# Editing a nanobody against a DUF2383 domain-containing protein

A tyrosine stood out on the helical surface of the target, a DUF2383 domain-containing protein, offering both an aromatic ring and a hydroxyl group to a binder. Around it lay a phenylalanine, several acidic side chains and a stretch of small hydrophobic residues.

Target sequence: MSYTTEEGRERILGDIALAADQLALAVAALGEAYEELDERTADQLESALFRPASQAYGRLRRTHAEFAQRSGLPGQSFERSSGGMHSADPRVYVERAVQAIEEADHVLAELQDSMLPVEVGDRELREGLSAVREAIGNLPAHAQRLMRAQGR

Starting nanobody, 125 residues: EVQLVESGGGVVQPGGSLRLSCAASGFTFSKKIMSWVRQAPGKGPEWVSSIFGRGGFTLYADSVKGRFTISRDNSKNTLYLQMNSLRPEDTALYYCARDVLPAALLGKPINLDHSSQGTLVTVSS

Modelled complex:
Amino acid sequence: MSYTTEEGRERILGDIALAADQLALAVAALGEAYEELDERTADQLESALFRPASQAYGRLRRTHAEFAQRSGLPGQSFERSSGGMHSADPRVYVERAVQAIEEADHVLAELQDSMLPVEVGDRELREGLSAVREAIGNLPAHAQRLMRAQGR
Amino acid sequence: EVQLVESGGGVVQPGGSLRLSCAASGFTFSKKIMSWVRQAPGKGPEWVSSIFGRGGFTLYADSVKGRFTISRDNSKNTLYLQMNSLRPEDTALYYCARDVLPAALLGKPINLDHSSQGTLVTVSS
């Protein structure tokens, strides 16, 4: 069963909003980790994780807003529970950020595999989704290396 | 005891500029992500901008991007906000804050320190 044109665009906006919410959670968790790490490790987390995750989040939000505008639809946002982080252990925050990044990437991968972005014929949408996935794809591995060096 | 003291507000015409300052004490300023938050009459707190402790990485709300510049001087424990091209909708009480970026990004209520008085910016012709 194929979507109507409007249903397909609404599904795309919903999936992007879900992924953006996960990236927001990741950035928030990385911010909490930053303040609990020693100065050198915090600087590495900022440059290797926080900056690229924040830039990907911003790009995904712009991709969402611009697609909604081109489609004549209202933008969407989803509020979700952050899970209430109250730990002084920065590893907990980094692990939560990694989980959120992986979930965002999973959502975007499934959206791309659905072929909906191709079917609606919007080049800027497809380019935005690909750019975000490229930006976040290696962040979990970077996080593992950073935390292993911290743990020595 | 954490203390944050804002200053530099005033009355300015649209298109004008102001520079806000925030003097901080009672914590390790250089390790904290610092933010500006504003509250217009009859509205809830609105996150404006944040800056990371040492790396200088900055974030801005879409409503102020390109017009406002956040900065800090860790040797003076001072946070700044340069506001250019001011508009009537920028009229608000401005607060500096710590620990608000995660809540702002998640759309959660922003908690302001009651010991902080803020500094009033009025943009009117």

Every structure here was predicted, and every outcome was inferred from those models rather than measured. Numbering runs sequentially along each chain and follows no antibody scheme.

That tyrosine, target Tyr34, initially touched binder Ile33 and Phe52 and formed backbone hydrogen bonds with binder Gly53 and Arg54. Nearby, target Phe50 met binder Phe52, Phe57 and Leu59, while binder Pro102, Leu105 and Leu106 lay along the target helix between Ala24 and Glu32. Each mutant was made from, and compared with, the best design so far, called the parent.

1. Carrying L59N, the modelled complex appeared less stable than the parent. Binder Leu59 had rested against target Phe50, whereas asparagine found no lasting partner. Binder Leu101 moved onto Phe50, but binder Arg54 lost its backbone hydrogen bond to target Tyr34, and binder Leu106 left target Leu25. A polar amide was probably a poor cover for the aromatic ring, and the edit was dropped.

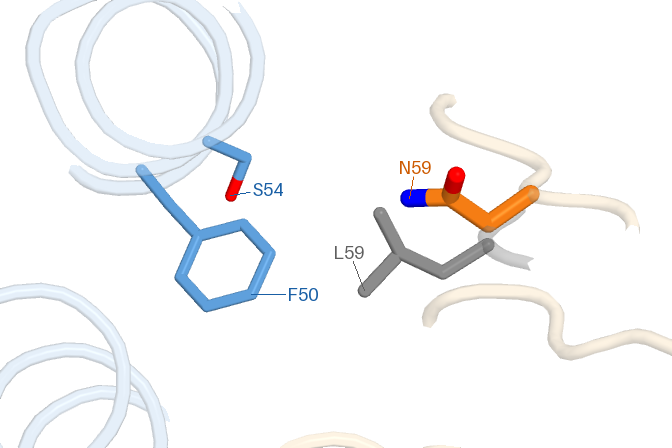
L59N is shown with target Phe50 and Ser54, with the old side chain in gray, the new one in orange and target residues in blue. These views use one predicted model apiece and draw its polar contacts as dashes; the text goes by what most predictions agree on, which may be fewer bonds.

2. Once the binder acquired F52D, the complex was predicted to be far less stable. Binder Phe52 had sat among target Tyr34, Glu46 and Phe50, and with aspartate the binder could not be placed reliably. Removing hydrophobic surface while bringing a negative charge toward Glu46 was a plausible cause. The parent was retained.

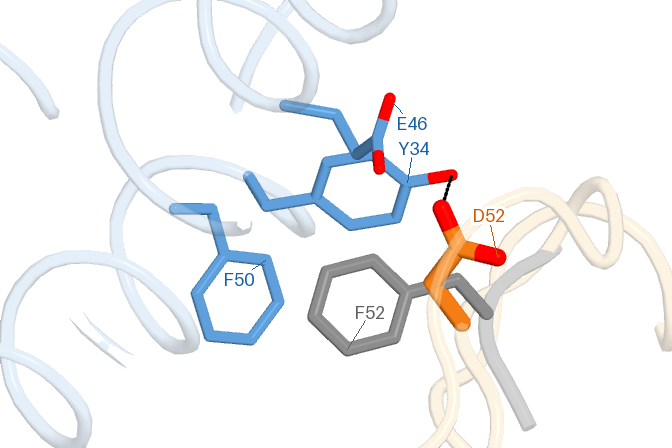
F52D is shown with target Tyr34, Glu46 and Phe50.

3. Predicted affinity after F57K stood far below that of the parent. Binder Phe57 had lain across target Phe50, Arg51 and Ser54. The mutant gave no dependable binding arrangement to inspect, but lysine may have both covered Phe50 poorly and repelled Arg51. Phe57 stayed.

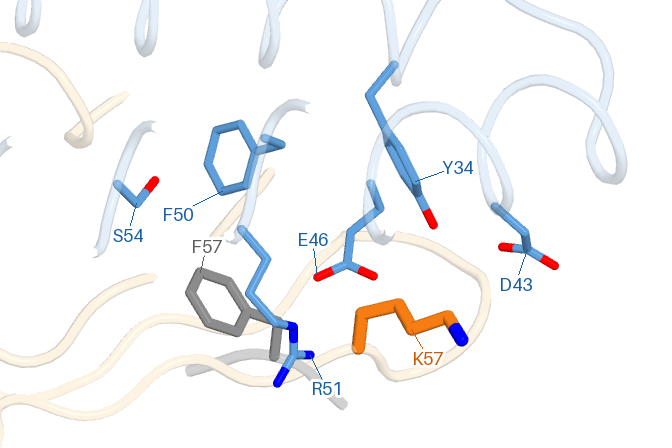
F57K is shown with target residues including Phe50, Arg51 and Ser54.

4. Under I33M, the computed affinity moved downward. Binder Ile33 had pressed against target Tyr34 and Glu35, with a backbone hydrogen bond to the latter. Methionine left the binder's position uncertain. Since both side chains are hydrophobic, the compact, branched shape of isoleucine seemed to matter, and the edit was discarded.

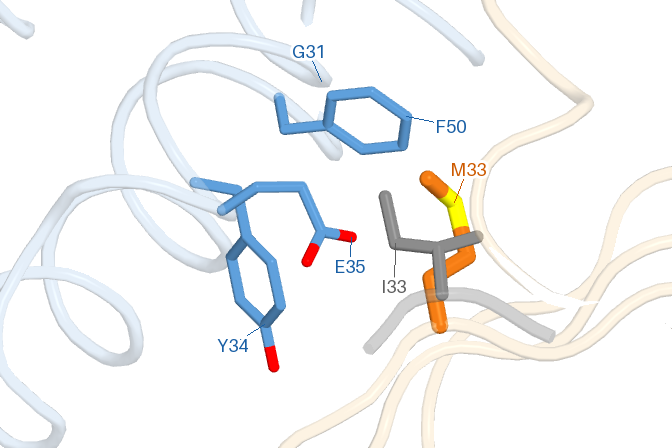
I33M is shown with target Gly31, Tyr34, Glu35 and Phe50.

5. The P102K mutant's predicted affinity rose above the parent's. Binder Pro102 had touched target Ala28 and Glu32, and lysine preserved those contacts while adding a salt bridge to Glu32. Its hydrocarbon stem and charged tip appeared to suit a small nonpolar residue beside an acid. Elsewhere, binder Asp62 gained a salt bridge with target Arg61, and binder Leu105 reached target Ala28. This mutant became the parent.

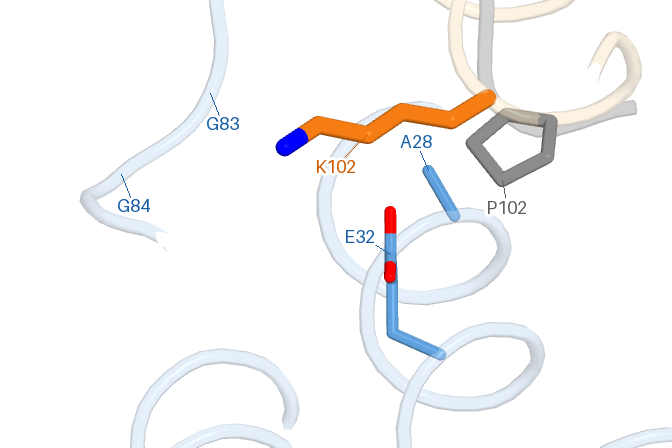
P102K is shown with target Ala28, Glu32, Gly83 and Gly84.

6. With I33L, the modelled complex looked less stable than the parent. Binder Ile33 had fitted against target Gly31, Tyr34 and Glu35 and held its backbone hydrogen bond, whereas leucine only grazed Glu35. Isoleucine branches right beside the backbone, which neither leucine nor methionine does, and that geometry may explain the result of both edits. Ile33 was kept.

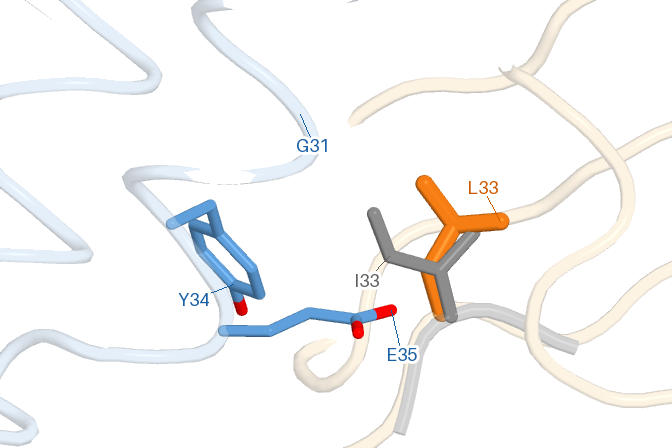
I33L is shown with target Gly31, Tyr34 and Glu35.

7. When the binder took on R54Q, the complex was expected to be less stable. Binder Arg54 had formed a hydrogen bond to target Tyr34 and salt bridges with Glu39 and Asp43. The shorter, neutral glutamine hardly engaged them, and binder Phe57 also lost contact with target Ser54. This acidic patch seemed to call for a long, positive side chain, and arginine remained.

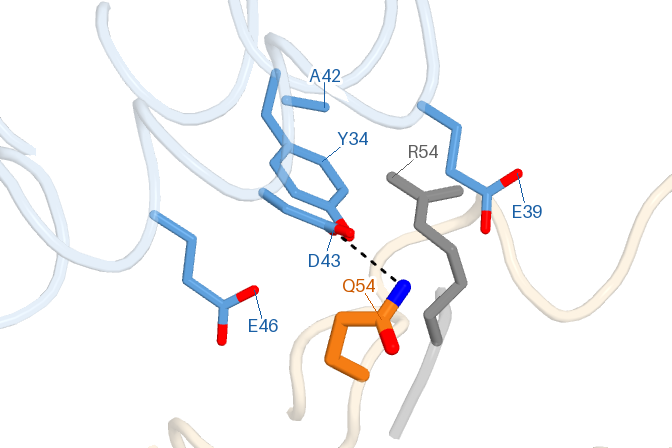
R54Q is shown with target residues including Tyr34, Glu39 and Asp43.

8. Computed affinity after K108L stood above that of the parent. Binder Lys108 had leaned on target Ser82, in a loop, while leucine only brushed it, so the contacts did not explain the gain. K108L was carried forward, making the parent P102K+K108L.

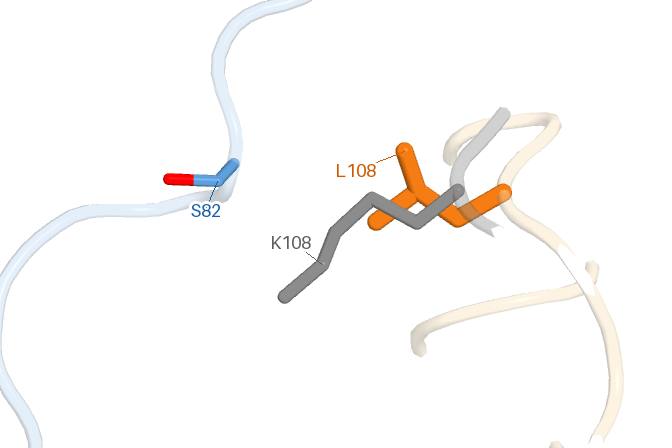
K108L is shown with target Ser82.

9. Under L106Y, the predicted affinity fell steeply. Binder Leu106 had nestled against target Ala24, Leu25, Ala28 and Arg80. Tyrosine kept Leu25 and Ala28 and reached Ser82, but gave up Ala24 and Arg80. The larger ring probably could not settle where leucine had, and the edit was set aside.

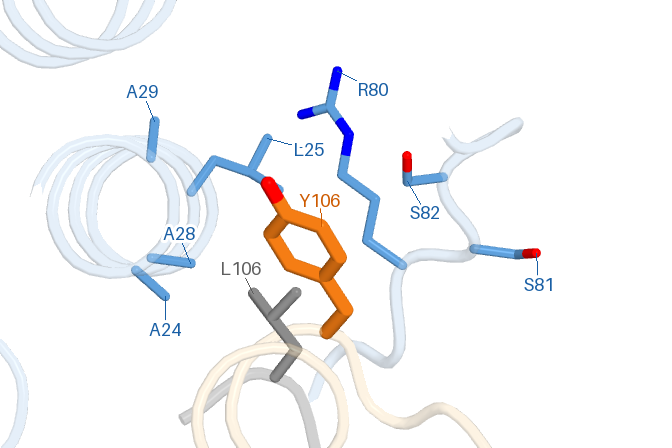
L106Y is shown with target residues including Ala24, Leu25, Ala28, Arg80 and Ser82.

10. The K102P mutant's expected affinity sank below the parent's. Binder Lys102 had contacted target Ala28 and Glu32, but the restored proline reached only Ala28. The binder also shifted, losing the packing of its Lys32 against target Glu35 and the backbone hydrogen bond between its Leu105 and target Arg80. The reversal supported the idea that engaging Glu32 helped, and Lys102 stayed.

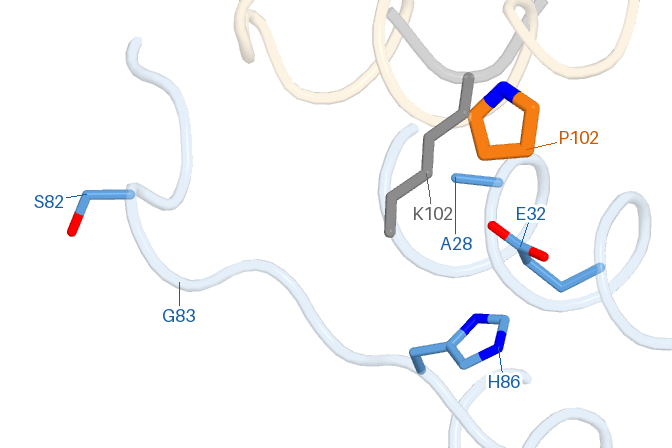
K102P is shown with target residues including Ala28 and Glu32.

11. Carrying F52L, the modelled complex appeared far more stable than the parent. Binder Leu52 met target Tyr34, Glu46 and Phe50, just as phenylalanine had, so no new partner accounted for the gain. A smaller side chain that was still hydrophobic, unlike the earlier aspartate, may have fitted more comfortably between the target's rings. The parent became F52L+P102K+K108L.

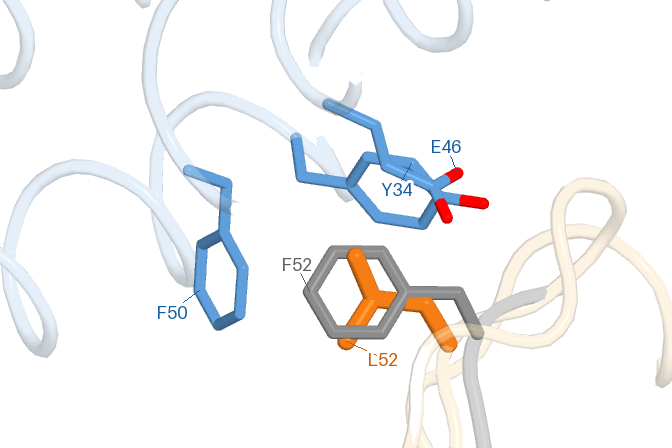
F52L is shown with target Tyr34, Glu46 and Phe50.

12. Once the binder acquired G107K, the complex was predicted to be about as stable as before. Binder Gly107 had made only glancing contact with target Arg80, and lysine placed a positive charge near that arginine. Any repulsion seemed to cost little, perhaps because a flexible side chain can turn toward water. The edit was not kept.

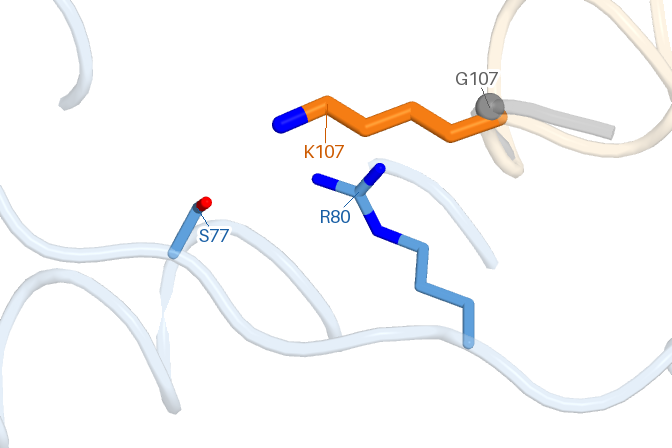
G107K is shown with target Ser77 and Arg80.

13. Predicted affinity after L52M stood roughly level with that of the parent. Like binder Leu52, methionine lay against target Tyr34, Glu46 and Phe50, and binder Ser30 gained a hydrogen bond to target Glu39. The pocket apparently accepted either nonaromatic hydrophobic side chain. Leu52 remained.

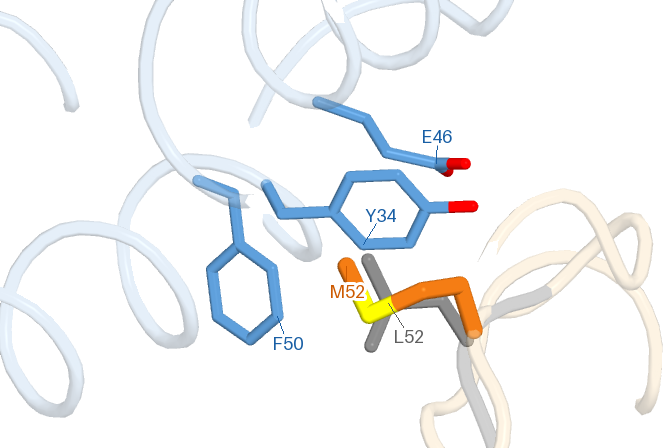
L52M is shown with target Tyr34, Glu46 and Phe50.

14. Under K31D, the computed affinity scarcely moved. Binder Lys31 had only skimmed target Tyr34, Glu35 and Leu37, while aspartate sat near the similarly charged target Glu39. Tolerance of a charge reversal suggested that this position contributed little, and the parent was unchanged.

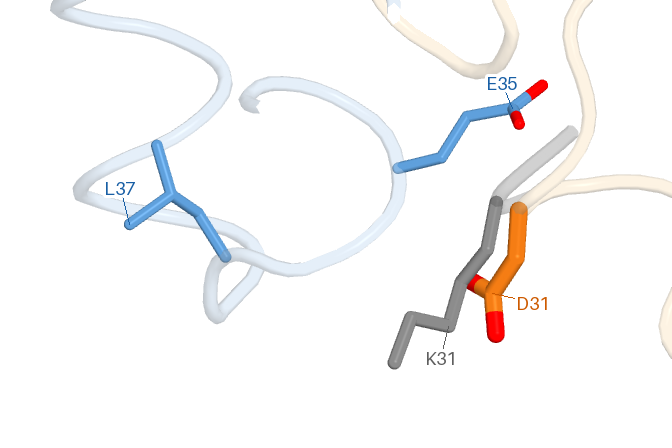
K31D is shown with target Glu35 and Leu37.

15. Made again on the parent containing Leu52, the L106Y mutant's predicted affinity dropped below that parent's. Binder Leu106 had contacted target Ala24, Leu25 and Arg80, whereas tyrosine met Leu25, Ala28, Arg80 and Ser82. Ala24 was lost in both tyrosine mutants, again suggesting a poorer fit, and holding on to Arg80 may have softened the penalty this time. Leu106 was retained.

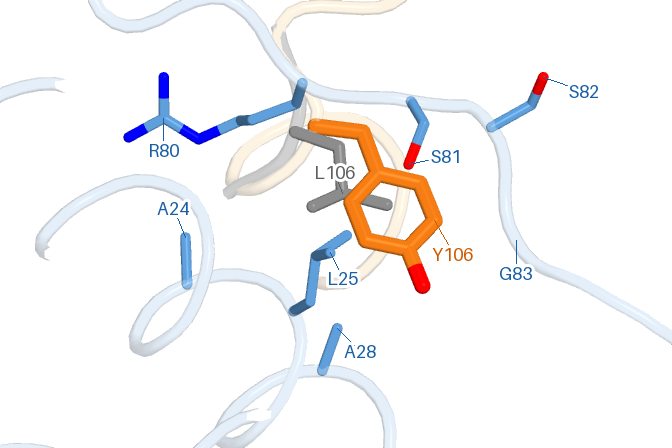
L106Y is shown with target residues including Ala24, Leu25, Ala28, Arg80 and Ser82.

The best design overall was F52L+P102K+K108L. Its interface was modelled with confidence, and it was predicted to bind far better than the starting nanobody.

Final sequence: EVQLVESGGGVVQPGGSLRLSCAASGFTFSKKIMSWVRQAPGKGPEWVSSILGRGGFTLYADSVKGRFTISRDNSKNTLYLQMNSLRPEDTALYYCARDVLKAALLGLPINLDHSSQGTLVTVSS

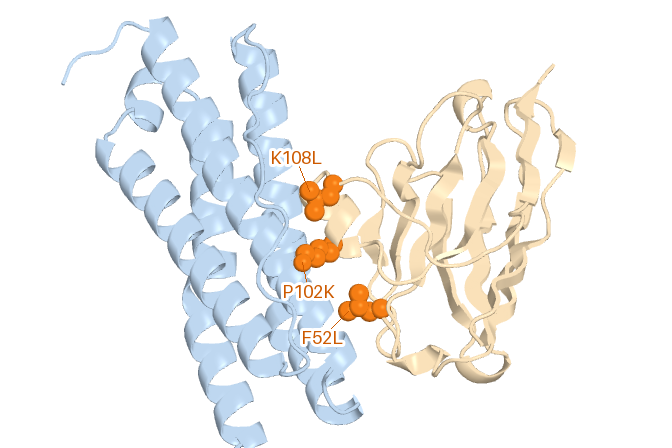
The whole final complex is shown with the target in pale blue, the binder in pale orange and the side chains changed by F52L+P102K+K108L as orange spheres.

Taken together, the predictions favored a closely fitted hydrophobic cover over target Tyr34 and Phe50. On the binder, that meant isoleucine at 33, leucine or methionine at 52, phenylalanine at 57 and leucine at 59. They also favored long, positive side chains facing the target's acids, with binder Arg54 at Glu39 and Asp43 and binder Lys102 at Glu32. Binder Leu106 suited the patch around target Ala24 and Leu25, and leucine was preferred to lysine at binder position 108 for reasons that remained unclear. Binder Lys32, Gly53, Asp62 and Leu105 also made contacts in the final model, but were never edited.

The models disfavored charged or polar replacements in the hydrophobic cover (F52D, F57K and L59N), a change of shape at binder position 33, glutamine in place of arginine at 54 and a bulky tyrosine at 106. Binder positions 31 and 107 each tolerated the charge change tried there, without predicted benefit.